# A minibinder along the sheet edge of an SDR family oxidoreductase

The starting design is a 75-residue minibinder that lays one of its strands alongside a strand of its target, an SDR family oxidoreductase from Bacillota. All structures and binding outcomes here are computed predictions, with no assay behind them.

Target sequence: MDRAFKDVCQEKTALQTVSLAIETFGRIDILVNNAGIGKLIPLVESTSDDYYEIMDTNVFSSFIFSKYAAIEMLKKRQGKIIFVSSVTGHVGYEDETIYTMTKFAQRGLSQAIDKELRLQGIKTCVVCPSATKTEFEVGYGRTKESVEAAHLETADDVAQGILYACKAENTVWEIRMR

Starting design: MKIVKTKAKDGKEIEVILDPDMPNIVGLVIKSKNGEAKILVLVPRKDLYKILKKLGVDEKEIDKVIKEIFKDVDN

Modelled complex:
């Protein structure tokens, strides 16, 4: 029951957020799915709560916001949906089982939407920044110094990649930053 | 749904949108300077300050926006 209620709330939030953007500006040209979290948790210590928290934040939100943005973009046959994944969307790492899954899933979601809707004027692009440590908490196999160093590099990579994806006039399916 | 409007130093208009029922994801609606593109960016709450700063919003203005948009969420 709590899970079914949470799913309905997230879908309602996505619909209302997109509707407000349309009410404000008349259209949405670009959606950037940049919400994400991760936890460093050994597989055998991972819980269902960890799974749902990370999956809901990284994957369900990307899916449901993309659904409602695409509905609006299809009315004008024009739009772009950008997914912020990670190098972890290509390579798995120890203690990142759930996070890795979600970053691979975002790439898959982008590819599926592209094949389905590109001829209807909707483009997708995945930005895969250097491993970002800002989505992880210190103390889960990471030192504060390690997280801070990764944070600085990854923040610049993410911003640069998103900006490039927004400006690209040609089809760009994936941008890997390193 | 809560909406707070702000502006970057270069004149970009930014609308910050929050659903109090889902306070960890913030929507940013950005109108390009020439009005040709309308962009919705989903931002984790924890990154909102940093992203607004990179978008060119003055730091004092960012403080006002964050205080207003989360006023009823944290209390």
């Amino acid at each position: 029951m709590d899970r079914a209620f949470k799913d309905v709330c997230q879908e309602k939030t996505a619909l209302q957020t997109v509707s407000l953007a349309i009410e404000t500006f008349g259209r949405i040209d670009i959606l950037v799915n940049n919400a994400g979290i991760g936890k460093l948790i050994p597989l055998v210590e991972s819980t269902s709560d960890d799974y749902y928290e990370i999956m809901d934040t990284n994957v369900f939100s990307s899916f449901i916001f993309s659904k409602y943005a695409a509905i609006e973009m299809l009315k004008k046959r024009q739009g772009k949906i950008i997914f912020v994944s990670s190098v972890t969307g290509h390579v798995g790492y120890e203690d990142e089982t759930i996070y890795t899954m979600t970053k691979f899933a975002q790439r898959g979601l982008s590819q599926a939407i592209d094949k389905e809707l590109r001829l209807q004027g909707i483009k997708t692009c995945v930005v895969c920044p250097s491993a970002t440590k800002t989505e992880f908490e210190v103390g889960y196999g990471r030192t504060k110094e390690s997280v801070e160093a990764a944070h600085l590099e990854t923040a610049d990579d993410v911003a640069q990649g998103i900006l490039y994806a927004c400006k690209a006039e040609n089809t760009v399916w994936e941008i890997r930053m390193r | 749904m809560k909406i707070v409007k702000t502006k970057a130093k270069d004149g970009k208009e930014i609308e910050v949108i929050l659903d109090p029922d889902m306070p960890n994801i913030v929507g940013l609606v950005i109108k390009s300077k020439n009005g040709e593109a309308k962009i919705l960016v989903l931002v984790p709450r924890k990154d909102l300050y940093k992203i607004l700063k990179k978008l060119g919003v003055d730091e004092k203005e960012i403080d006002k926006v964050i205080k207003e948009i989360f006023k009823d969420v944290d209390n």

In the binder's fourth strand, Lys38, Leu40 and Leu42 make backbone hydrogen bonds along the target's stretch from Asp29 to Ala35. The first three strands and nearby loops cover the target helix bearing Thr13, Thr17, Leu20 and Phe25. The binder's own helix reaches target Thr134 and Asp156.

## The rim of the interface

Round 1 changes Lys50 to Tyr in the binder's helix, and predicted binding is essentially unchanged. The lysine only grazes target Thr134 and His151, whereas the ring rests against His151, Leu152 and Ala155. The added contact brings no evident benefit, and the lysine stays.

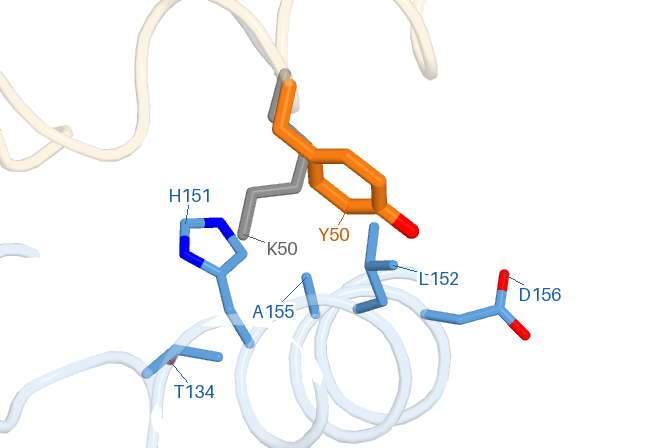
Binder Lys50 to Tyr near target His151, Leu152 and Ala155, with the old side chain gray, the new one orange and target residues blue. Here and below, any dashes link polar atoms that lie close in one sampled model; only those that persist from model to model count as bonds in the text.

In round 2, Lys38 to Arg in the fourth strand comes out level by the score. Arginine keeps the backbone pairing and the contacts with target Phe25 and Arg27. It also hydrogen bonds to the Phe25 backbone and avoids the lysine's close approach of like charge to Arg27, yet this is not enough for it to be kept.

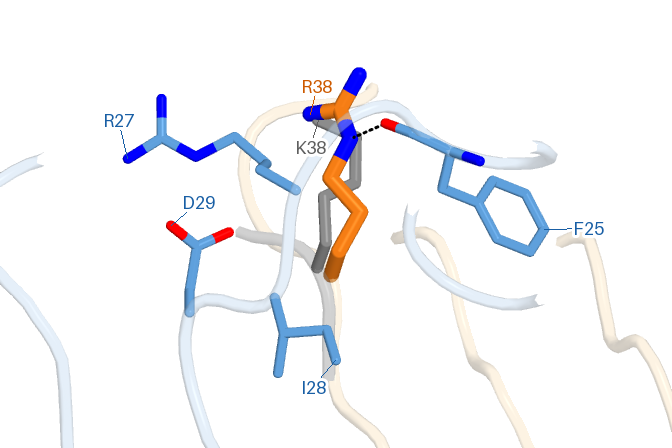
Binder Lys38 to Arg beside target Phe25, Arg27 and Asp29.

Round 3 tries Met22 to Leu, in the loop before the third strand, and gives a poorer predicted binder. Methionine lies against target Gln10 and Thr13, while the leucine variant cannot be placed reliably. A long, unbranched chain may fit this helix surface better, though there is no dependable structure to check that against.

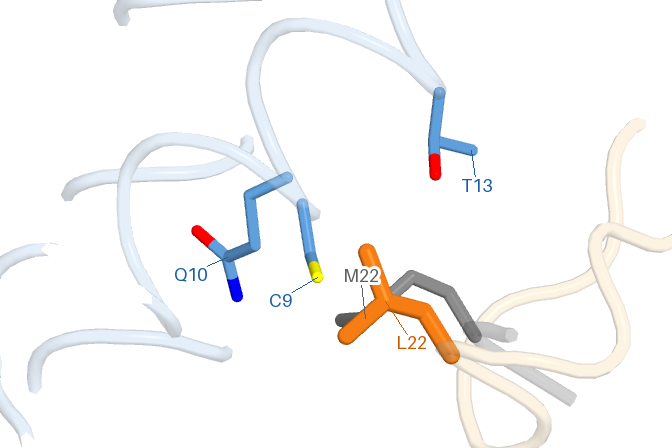
Binder Met22 to Leu with target Cys9, Gln10 and Thr13.

Ile3 to Arg, in the first strand, leaves predicted binding about the same in round 4. Arginine still touches target Leu20 and adds a hydrogen bond to Thr24, while binder Glu15 loses its packing against that threonine. The gain and loss may cancel.

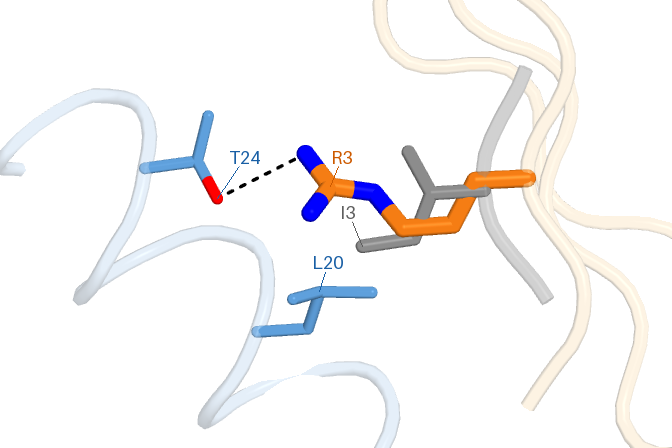
Binder Ile3 to Arg with target Leu20 and Thr24.

## The central strands and their flanks

Round 5 makes Ile25 to Val in the third strand, and the result is inferior by the score. Isoleucine touches target Ala35, at the end of the paired segment; with valine, the binder's placement is uncertain. Valine is one carbon smaller, which suggests that reach matters here.

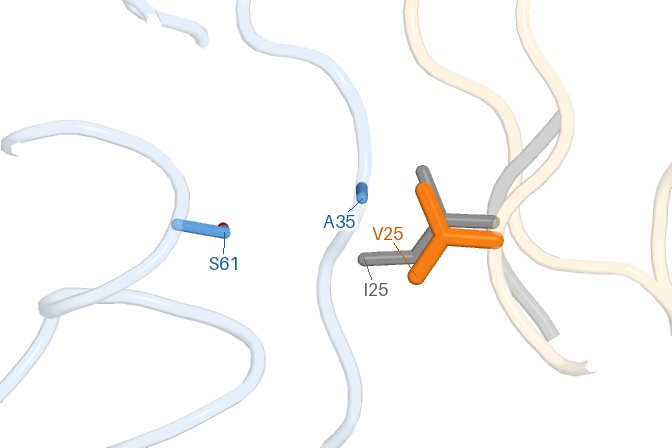
Binder Ile25 to Val near target Ala35 and Ser61.

With Ile39 to Phe in the fourth strand, round 6 reduces predicted binding. Isoleucine sits against target Ile30, and the variant yields no trustworthy arrangement. A β-branched residue suits a strand, and the ring may be too bulky for this spot. The starting design is still the best design so far.

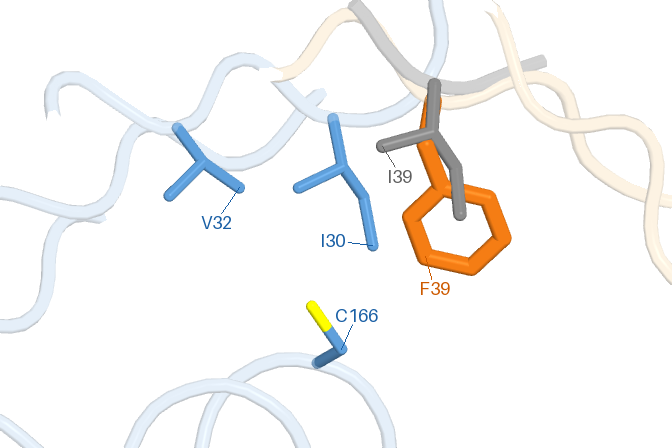
Binder Ile39 to Phe with target Ile30, Val32 and Cys166.

Round 7 changes Gly27 to Pro in the third strand, and predicted binding is greatly improved. Glycine has no consistent contact with the target, whereas proline meets Thr17. Nearby, binder Asp21 gains target Cys9, and binder Met22 gains target Ser61 and Phe65, although binder Leu42 loses target Leu31. Proline often disrupts strands, but here its ring may fill a small gap and restrain the backbone so that the preceding loop settles onto the target. The substitution is carried forward.

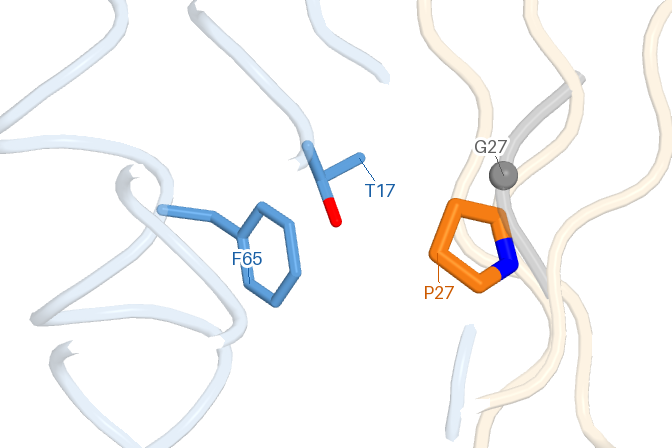
Binder Gly27 to Pro with target Thr17 and Phe65.

In round 8, Lys54 to Asp in the binder's helix roughly ties with the Pro27 design by the score and is not kept. A salt bridge to target Asp156 gives way to neighbouring negative charges. That should be unfavorable, so the pair probably contributes little, perhaps because water screens it.

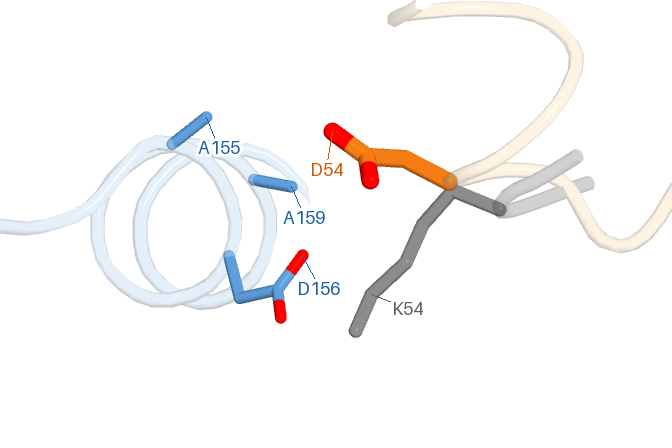
Binder Lys54 to Asp near target Ala155, Asp156 and Ala159.

Round 9, Val29 to Leu in the third strand, produces a better predicted binder. Valine contacts target Ala21 and Phe25; leucine holds both and extends to Leu20. Elsewhere, binder Glu36 recovers a backbone hydrogen bond to target Arg27, and binder Met22 lets go of target Ser61. The longer chain plausibly covers this hydrophobic face of the helix more fully. Leu29 joins Pro27 in the best design so far.

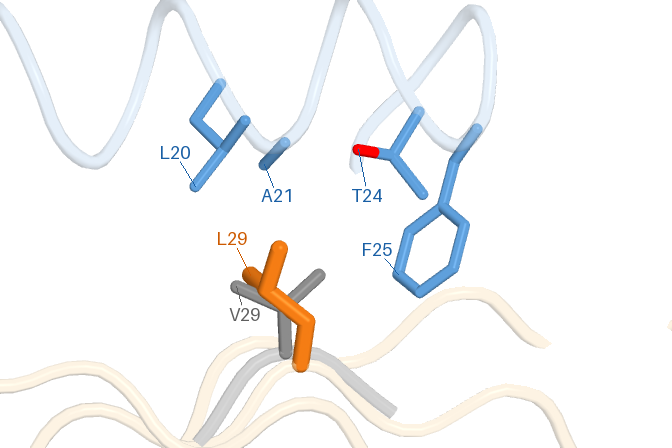
Binder Val29 to Leu with target Leu20, Ala21 and Phe25.

Round 10 makes Met1 to Val at the binder's N-terminus, and predicted binding is sharply reduced. Methionine lies along target Gln16, which the shorter valine hardly reaches. Lost reach may contribute, but so small a change in contacts does not explain the size of the drop.

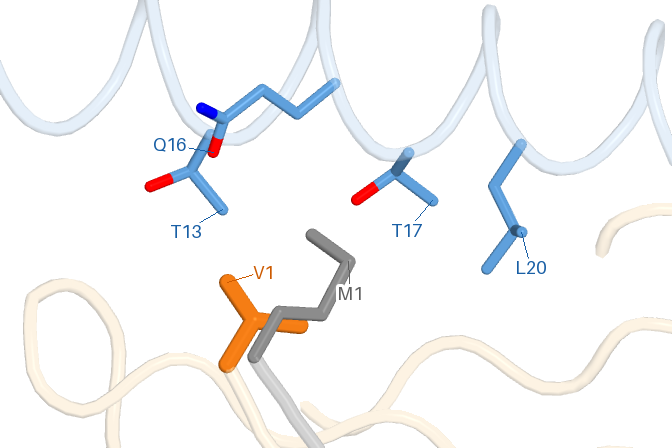
Binder Met1 to Val with target Thr13, Gln16, Thr17 and Leu20.

Pro27 to Leu, back in the third strand, is far inferior by the score in round 11. Leucine retains target Thr17 and adds Phe65, while binder Leu40 and Leu42 pick up target Phe65 and Ser61, respectively. Since the extra contacts do not help, I infer that proline's value lies in its compact shape or its constrained backbone. Pro27 stays.

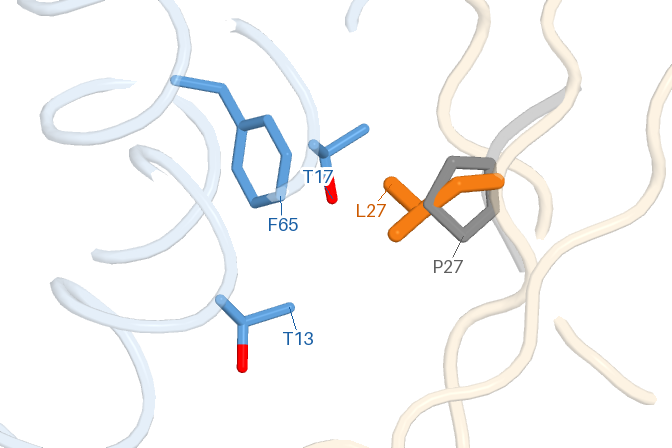
Binder Pro27 to Leu with target Thr13, Thr17 and Phe65.

## The paired edge and its surroundings

Round 12 changes Val41 to Gln in the fourth strand, and the variant is superior by the score. Glutamine preserves valine's contact with target Val32 and adds a hydrogen bond to Asn34, while binder Lys38 gains contact with target Asp29. The target offers a nonpolar and a polar side chain next to each other, and glutamine seems to suit both, with methylenes for one and an amide for the other. Gln41 is carried forward with Pro27 and Leu29.

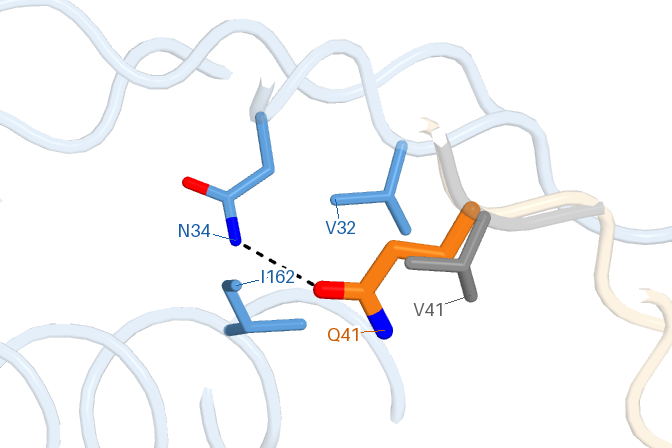
Binder Val41 to Gln with target Val32, Asn34 and Ile162.

In round 13, Lys50 to Ile in the binder's helix makes no appreciable difference to predicted binding. The lysine now just brushes target Ala155, whereas isoleucine nestles against Leu152 and Ala155. As with tyrosine, covering this patch appears to earn little, and Lys50 remains.

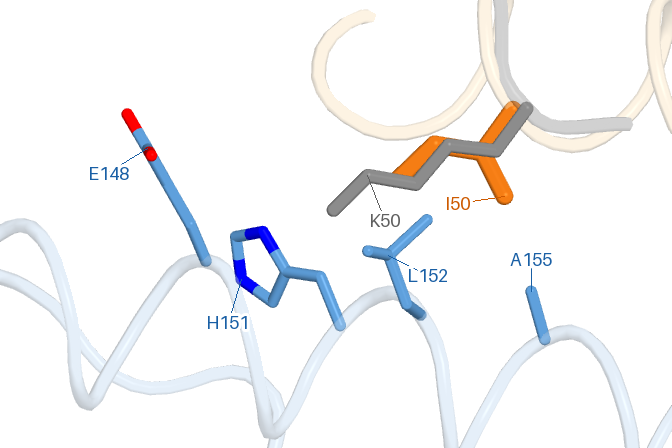
Binder Lys50 to Ile near target His151, Leu152 and Ala155.

Round 14 tries Ile30 to Met in the binder's third strand and gives a comparable predicted binder, which is not kept. Either side chain only skims target Phe25, so there is probably little to gain here. Binder Lys38 loses its packing against target Asp29 at no apparent cost.

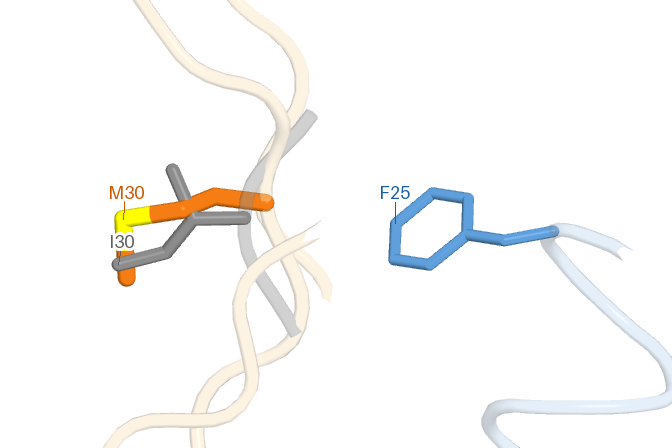
Binder Ile30 to Met beside target Phe25.

Lys38 to Val, in the fourth strand, reduces predicted binding in round 15. Lysine stretches across target Phe25, Arg27 and Asp29, with backbone hydrogen bonds to Asp29 and Ile30; valine merely touches target Ile30. The binder shifts, bringing its Glu13 to target Phe25, its Ile17 to target Thr17 and its Asp19 into a salt bridge with target Lys12. Meanwhile binder Asp19 and Met22 lose their packing against target Thr13, and Met22 also leaves target Phe65. Because arginine is tolerated, a long, flexible side chain may help hold this end of the pairing in place.

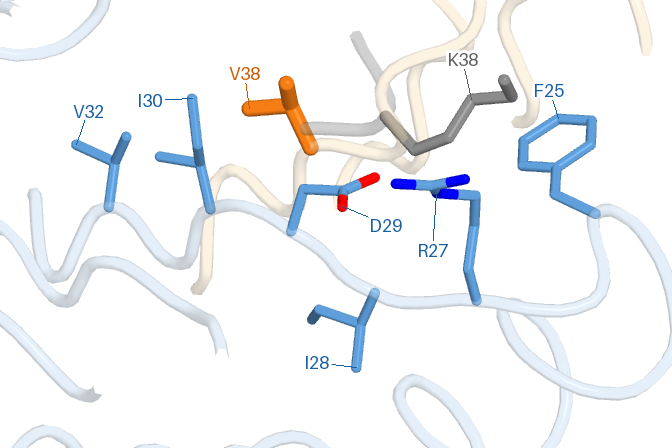
Binder Lys38 to Val with target Phe25, Arg27, Asp29 and Ile30.

Round 16 makes Leu42 to Lys, further along that strand, and the result is a poorer predicted binder than the best design so far. Leucine rests against target Phe65 while its backbone pairs with Val32, Asn34 and Ala35. The variant docks differently, with the lysine making a backbone hydrogen bond to target Asp29 instead. The cost of burying a charge beside the phenylalanine may be what displaces it.

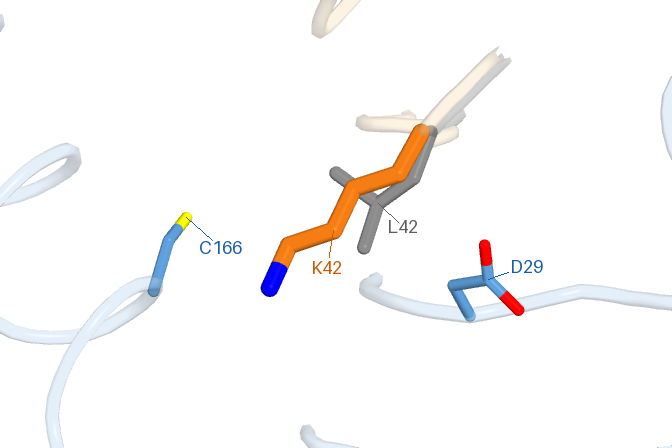
Binder Lys42 from the Leu42 to Lys substitution, with target Asp29 and Cys166 and the old binder laid onto the new pose.

In round 17, Ile3 to Leu in the first strand leaves predicted binding effectively unchanged, and isoleucine stays. Both isomers contact target Leu20, although binder Lys54 loses touch with target Ala159 in the variant. Taken with the arginine result, this suggests that some aliphatic surface against Leu20 is enough.

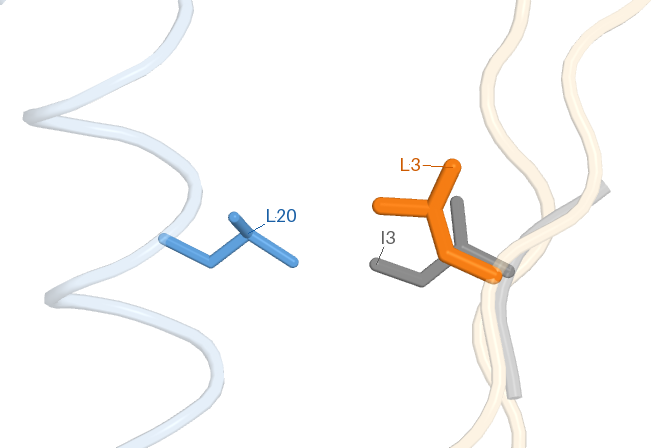
Binder Ile3 to Leu beside target Leu20.

## The interface as a whole

The best design overall is that of round 12, carrying Gly27 to Pro, Val29 to Leu and Val41 to Gln. It is far superior to the start by the score, and its interface is predicted with confidence.

Final design: MKIVKTKAKDGKEIEVILDPDMPNIVPLLIKSKNGEAKILQLVPRKDLYKILKKLGVDEKEIDKVIKEIFKDVDN

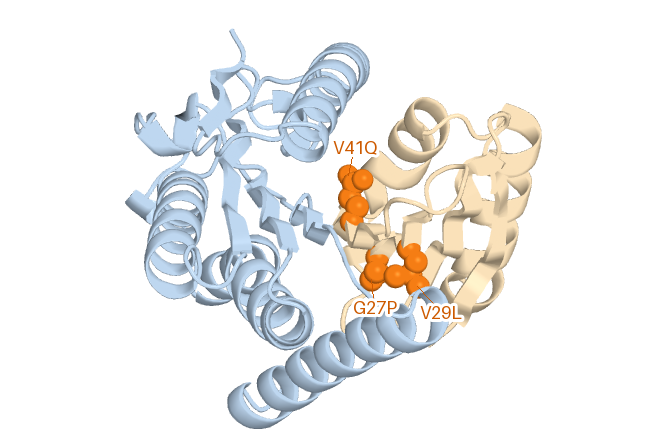
The final complex, with the target pale blue, the binder pale orange and the side chains that differ from the start as orange spheres.

The predictions favor a binder that pairs a strand with the target's Asp29 to Ala35 segment. Along that binder strand they prefer a long lysine or arginine at 38, isoleucine over an aromatic ring at 39, a glutamine at 41 that can reach target Asn34, and a nonpolar leucine at 42. Over the target helix they favor proline at binder position 27, leucine at 29 and methionines at 1 and 22, with isoleucine at 25 beside target Ala35.

Binder positions 3, 30, 50 and 54 tolerate the substitutions tried, with no clear predicted gain. The changes to avoid, by these predictions, are shortening to valine at 1, 25 or 38, leucine at 22 or 27, phenylalanine at 39 and a charged lysine at 42.